# Filling an Acidic, Partly Greasy Site: A Nanobody Worked Example

A protein surface that mixes acidic side chains with nonpolar ones sets a binder two tasks at once. Positive charge can pair with the acids, but the greasy patches want nonpolar or aromatic side chains, and a residue that suits one neighbor may offend the next.

The target here is a cytoplasmic protein from Bacillales, possibly one domain of it. The binder is a nanobody, which makes contact mainly through three loops, CDR1 to CDR3. All the structures are modelled, and designs are compared by predicted interface quality, with no experiment behind either.

Target sequence: MSTDTLERLYQLIAEKLVEIIPDEWKKIYLYAEILSDSRTIYFYYESQTLNRLVYSHNIPETYEVEESIYNDMLSELGQYFDALHAESKKISLEDWSSLTMYLDNTGKFSIDFDYKGKYKLGLGLQKVVWKYEVLGIYPSDEYYQKKLDDYLKNQEHN

Starting binder: QVQLVESGGGLVQPGGSLRLSCAASRSISSFHVMGWYRQAPGKERESVASHFSSGVKVYADSVKGRFTISRDNAKNTVYLQMNSLKPEDTAVYYCTTREPGSLPRSWGQGTQVTVSS

Numbering runs sequentially along each chain. In the starting model, the binder's R105 forms a salt bridge with the target's E24, while its F52, V56 and V58 cover the target's P22, T49 and Y63. Framework residues Y37 and S47 also rest against E24. Each trial below changes the current lead, which at first is this starting binder.

## 1. Y59D, G101N and L103M

Y59, in CDR2, only grazes the target's T49. In CDR3, G101 makes a backbone hydrogen bond to E15, and L103 packs against Q11, A14 and G107. Y59D, G101N and L103M, when placed in the current lead, are predicted to shift binding unfavorably, and by a wide margin. The lead stays. The model finds no dependable placement for this variant, so there are no new contacts to read. D59 adds negative charge facing an already acidic site, which may contribute, but the three replacements cannot be separated.

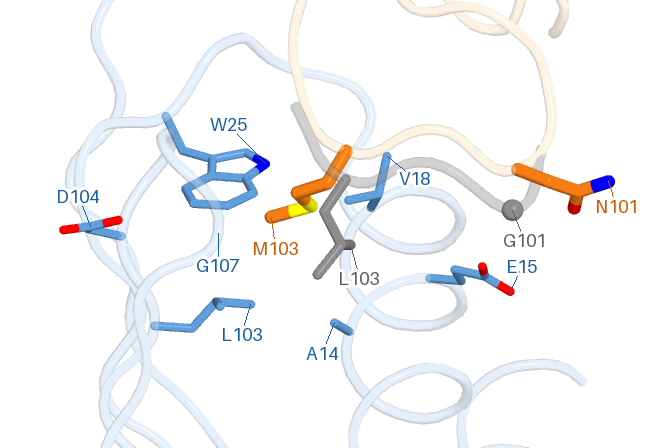
G101N and L103M near target residues including E15, V18 and W25, with the old side chains gray, the new ones orange and the target's residues blue. The close-ups each come from a single predicted structure, whose polar contacts are dashed; the text goes by what most predictions agree on, which may be fewer bonds.

## 2. S50R, V58Q and L103V

S50, in CDR2, hydrogen-bonds to E24 and packs against it. V58, also in CDR2, lies on T49 and Y63, and L103 again covers Q11, A14 and G107. The S50R, V58Q and L103V combination is predicted to compromise affinity severely, so the lead is kept. Its pose is too uncertain to give contacts. An arginine near E24 looks reasonable on charge alone; perhaps the polar glutamine at 58 suits its nonpolar surroundings poorly, though the trial does not isolate it.

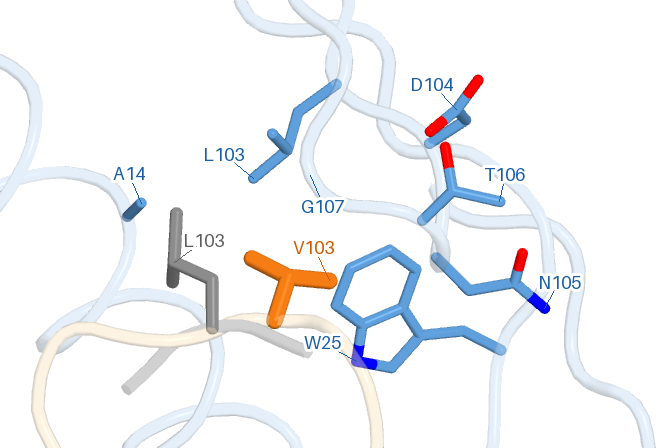
L103V beside target residues including W25, N105 and G107.

## 3. H32N, V56I and R98Q

H32, in CDR1, hydrogen-bonds to E15 and packs on V18. V56, in CDR2, touches P22 and Y63, while the side chain of R98, in CDR3, hydrogen-bonds to the backbone of N105. Taken together, H32N, V56I and R98Q may well give a variant that binds far less tightly than the current lead, by prediction. The lead is unchanged. Again the modelled complex is not reliable enough to interpret. One plausible factor is the loss of arginine's positive charge near an acidic surface.

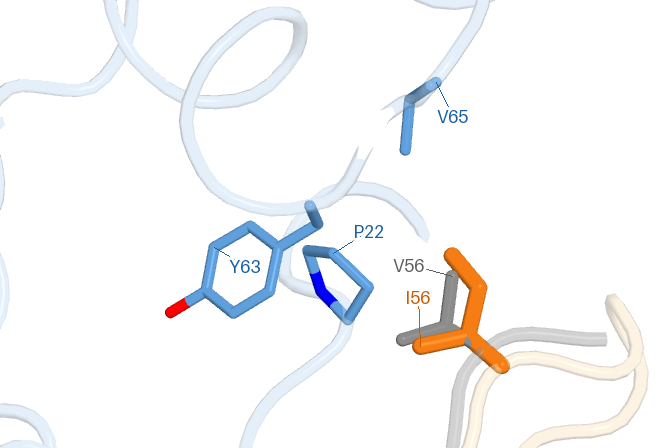
V56I near the target's P22, Y63 and V65.

## 4. Y59T, G101P and R105V

Y59 grazes T49, G101 makes its backbone hydrogen bond to E15, and R105, in CDR3, holds the salt bridge with E24. Once Y59T, G101P and R105V are introduced, the binder becomes, by prediction, a weaker one, and the lead remains in place. T59 makes only slight contact with T49 and L50, P101 packs on E15, and V105 has no lasting contact. S47 gains a hydrogen bond to T49, but S50 loses its contacts with E24. The likeliest cost is the salt bridge, since valine carries no charge to pair with E24.

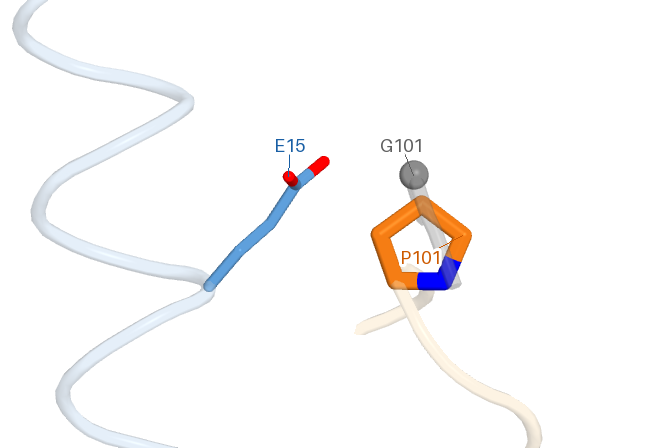
G101P beside the target's E15.

## 5. Y59F and G101L

The starting residues are as before: Y59 lightly touching T49, and G101 bonded to E15 through its backbone. Against the current lead, the Y59F and G101L variant is predicted to win on affinity, and it becomes the new lead. L101 packs on E15, while F59 brushes T49 and L50. S47 now packs on Q48 and T49 and hydrogen-bonds to T49, although S50 again gives up its contacts with E24. Leucine probably helps by supplying a side chain where glycine had none, but Y59F came with it.

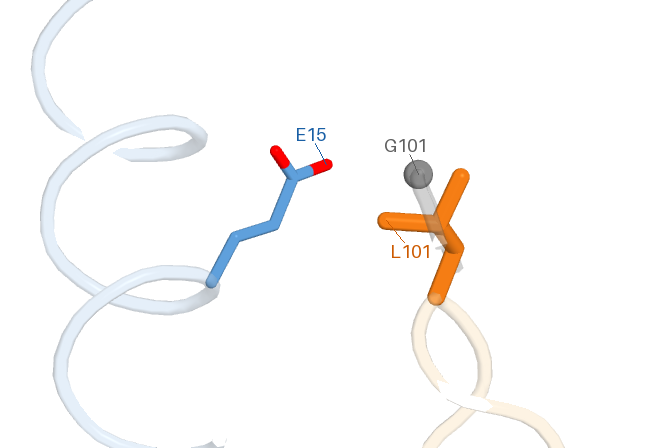
G101L beside the target's E15.

## 6. V33F, F52W and L103I

In the lead, V33, in CDR1, grazes E24; F52, in CDR2, packs on P22 and D23; and L103 packs on W25 and G107. V33F, F52W and L103I, when placed in the current lead, are predicted to leave binding about where it was, so they are not carried forward. F33 packs on E24. W52 covers P22, D23 and E24, and its side chain hydrogen-bonds to the backbone of P22. I103, however, has no steady contact. The larger aromatic surfaces may be offset by that loss.

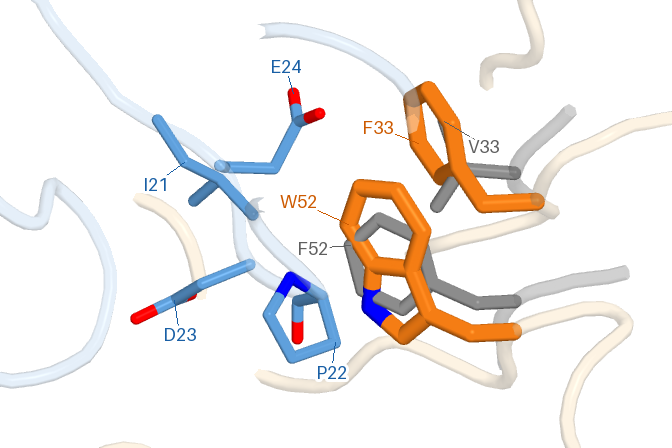
V33F and F52W around the target's I21, P22, D23 and E24.

## 7. S50K and L101K

S50 now makes only slight contact with E24, and L101 packs on E15. The S50K and L101K pair is predicted to compromise affinity badly; the lead stands. No trustworthy pose emerges. Both lysines could in principle pair with nearby acids, so opposite charge alone seems insufficient here, and the contacts cannot say more.

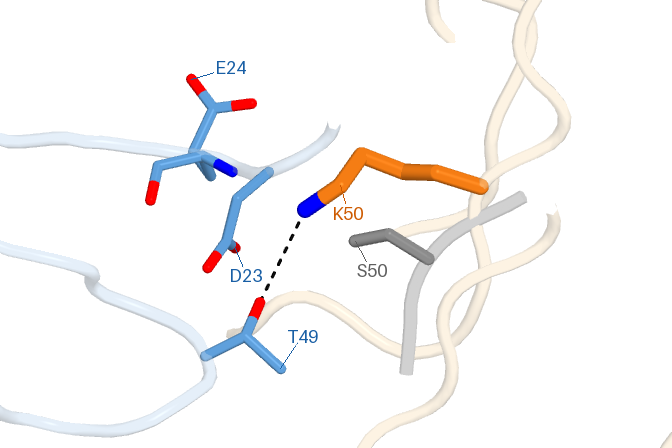
S50K near the target's D23, E24 and T49.

## 8. H32Y, V33A and F59Y

H32 packs on V18, V33 grazes E24, and F59 lightly touches T49 and L50. Taken together, H32Y, V33A and F59Y may well give a variant that binds more tightly than the current lead, by prediction, and it becomes the new lead. Y32 packs on both V18 and E19, A33 has no steady contact, and Y59 touches what F59 did. L101 now packs on V18 and regains a backbone hydrogen bond to E15. Tyrosine's larger aromatic side chain is a reasonable source of the gain, though not an isolated one.

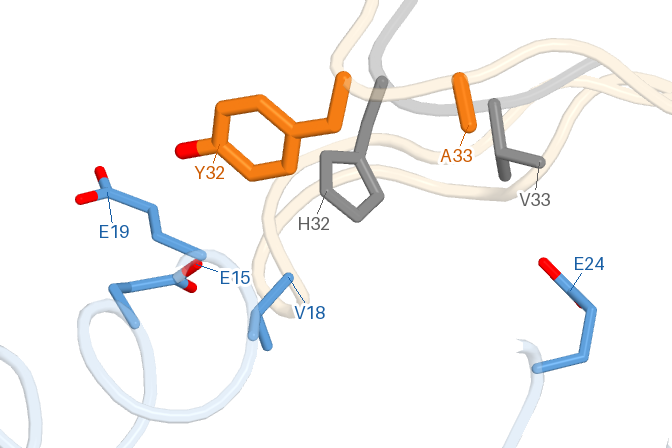
H32Y and V33A near the target's E15, V18, E19 and E24.

## 9. S50K, F52L and S102I

S50 lightly touches E24, F52 packs on P22 and D23, and S102, in CDR3, grazes E15. Once S50K, F52L and S102I are introduced, the binder becomes, by prediction, a much weaker one, and the lead is retained. The model cannot settle the complex. Leucine lacks the aromatic ring that phenylalanine sets against P22, which may matter, but S50K and S102I are equally open to suspicion.

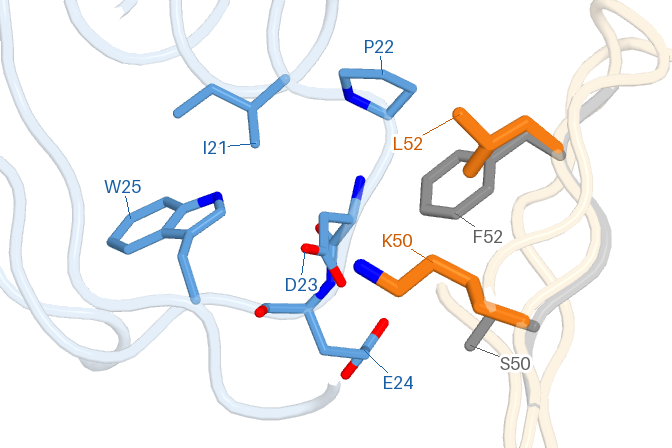
S50K and F52L near target residues including P22, D23 and E24, with the variant laid onto the earlier design's pose.

## 10. P100S and L101G

P100, in CDR3, grazes E15. L101 has its backbone hydrogen bond to E15 and packs on V18, W25 and the target's own L103. Against the current lead, the P100S and L101G variant is predicted to lose on affinity by a wide margin, and it is set aside. S100 has no steady contact, and G101 only brushes V18. Y32 gains side-chain hydrogen bonds to the backbones of V18 and I21, evidently too little to compensate. Glycine probably costs the nonpolar contacts that leucine made.

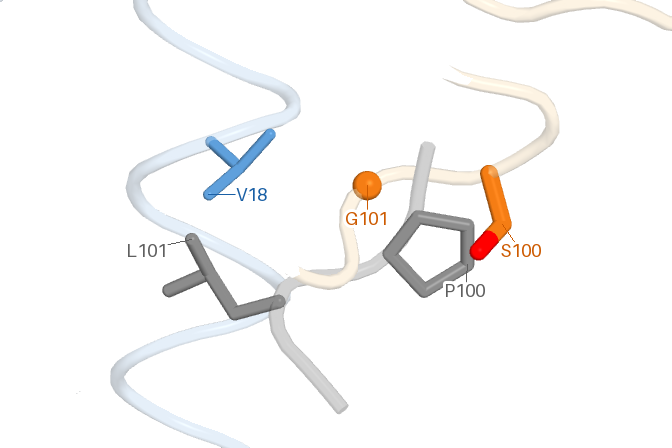
P100S and L101G near the target's V18, with the old binder laid onto the new pose.

## 11. S50L and Y59R

S50 lightly touches E24, and Y59 does the same with T49 and L50. S50L and Y59R, when placed in the current lead, are predicted to shift binding strongly in the unfavorable direction, so the lead holds. L50 packs on E24, R59 touches the same two residues as Y59, S47 loses E24 and Q48, and L101 loses its backbone hydrogen bond. A nonpolar leucine against a charged glutamate is a poor chemical match and may be part of the cause.

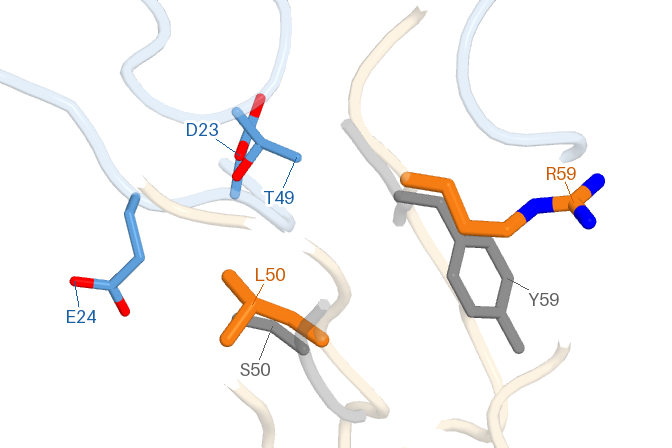
S50L and Y59R near the target's D23, E24 and T49.

## 12. Y32H and R98Q

Y32 packs on V18 and E19, and R98 now forms a salt bridge with E24. The Y32H and R98Q pair is predicted to compromise affinity heavily, leaving the lead as it was. H32 keeps V18 and hydrogen-bonds to its backbone, but Q98 has no steady contact. L101 packs on E15 while losing V18 and W25. Neutral glutamine cannot replace arginine's charge pairing with E24, a likely though unisolated cost.

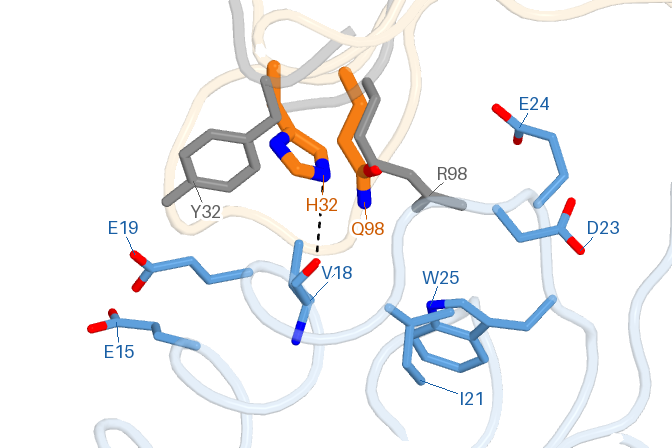
Y32H and R98Q among target residues including V18, E19 and E24.

## 13. S54N, P100S and P104R

S54, in CDR2, and P104, in CDR3, have no steady contact, while P100 grazes E15. Taken together, S54N, P100S and P104R may well give a variant that binds more tightly than the current lead, by prediction, and it becomes the new lead. N54 just reaches P22; S100 and R104 touch nothing steadily. Y32 gains a side-chain hydrogen bond to the backbone of V18, and L101 adds E15 and E19 while giving up W25. The new contacts of the replaced residues do not explain the gain, though R104's positive charge may suit the acidic surface.

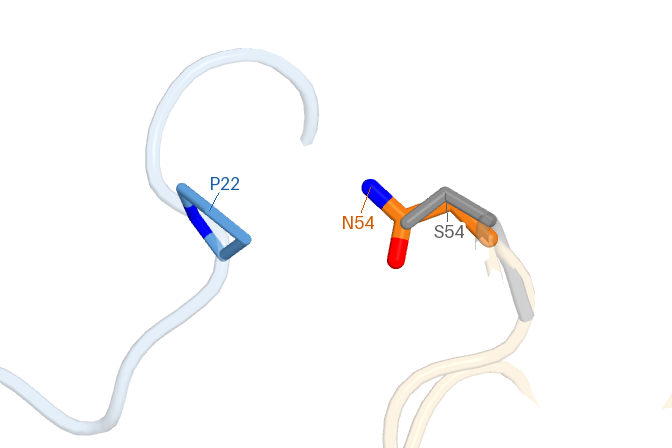
S54N near the target's P22.

## 14. Y32K and S50K

Y32 packs on V18 and hydrogen-bonds to its backbone; S50 grazes E24. Once Y32K and S50K are introduced, the binder becomes, by prediction, a far weaker one, and the lead does not change. No pose can be trusted. Lysine has no aromatic ring to set against V18, a possible reason, although S50K is present too.

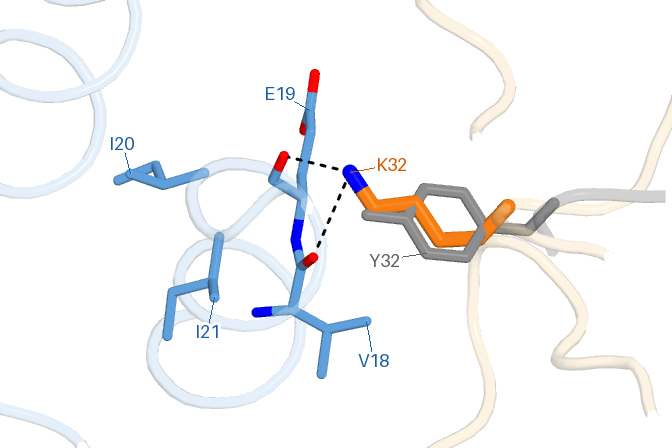
Y32K near the target's V18, E19, I20 and I21.

## 15. Y32E, V58M and L103H

Y32 has the same two contacts with V18. V58 packs on D23, T49, L50 and Y63, and L103 on W25 and N105. Against the current lead, the Y32E, V58M and L103H variant is predicted to lose on affinity by a wide margin, and the lead is kept. The model offers no firm placement. E32 puts negative charge near E15 and E19, where repulsion is likely, but the other two replacements may share the blame.

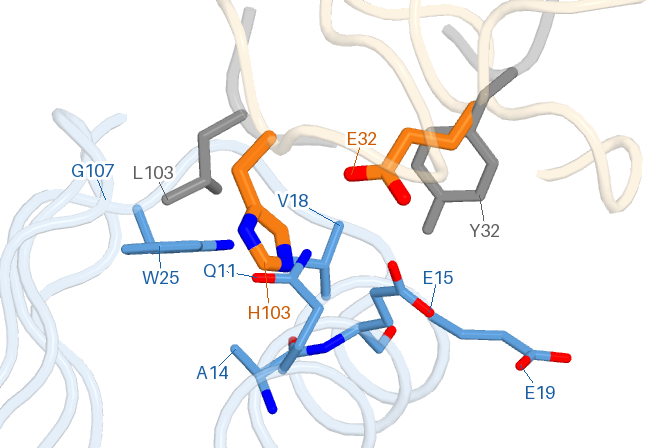
Y32E and L103H near target residues including E15, V18, E19 and W25.

## The best design and what the site wants

The best design overall is the lead from trial 13, predicted to be far better than the start. It differs from the start by H32Y, V33A, S54N, P100S, G101L and P104R.

Final binder: QVQLVESGGGLVQPGGSLRLSCAASRSISSFYAMGWYRQAPGKERESVASHFSNGVKVYADSVKGRFTISRDNAKNTVYLQMNSLKPEDTAVYYCTTRESLSLRRSWGQGTQVTVSS

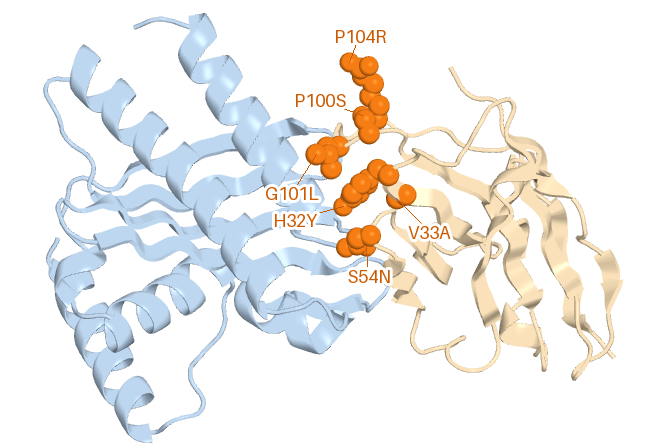
The whole final complex, with the target pale blue, the binder pale orange, and the side chains that differ from the start shown as orange spheres.

The predictions favor an aromatic residue at 32, where tyrosine meets V18; asparagine, lysine and glutamate there all appear in much weaker variants. They favor leucine at 101, reaching E15, V18 and E19, over glycine, asparagine, proline or lysine. Position 52 seems to want an aromatic side chain against P22 and D23: tryptophan came in a variant that held level, leucine in one that fell far behind.

Valine at 56 and 58 and leucine at 103 supply nonpolar contact, and no replacement tried at them was carried forward. Arginines at 98 and 105 pair with E24, and every variant that neutralized either one was predicted to be weaker. Position 50 is best left as small serine, since arginine, lysine and leucine all came with large predicted losses. Position 59 accepts tyrosine or phenylalanine.

Because nearly every replacement arrived in company, these are preferences, not proofs. In short, the predictions favor aromatic and nonpolar side chains over V18, P22 and Y63, and positive charge at 98 and 105 facing E24. They advise against adding acids near E15 and E19, or bulk and charge at 50.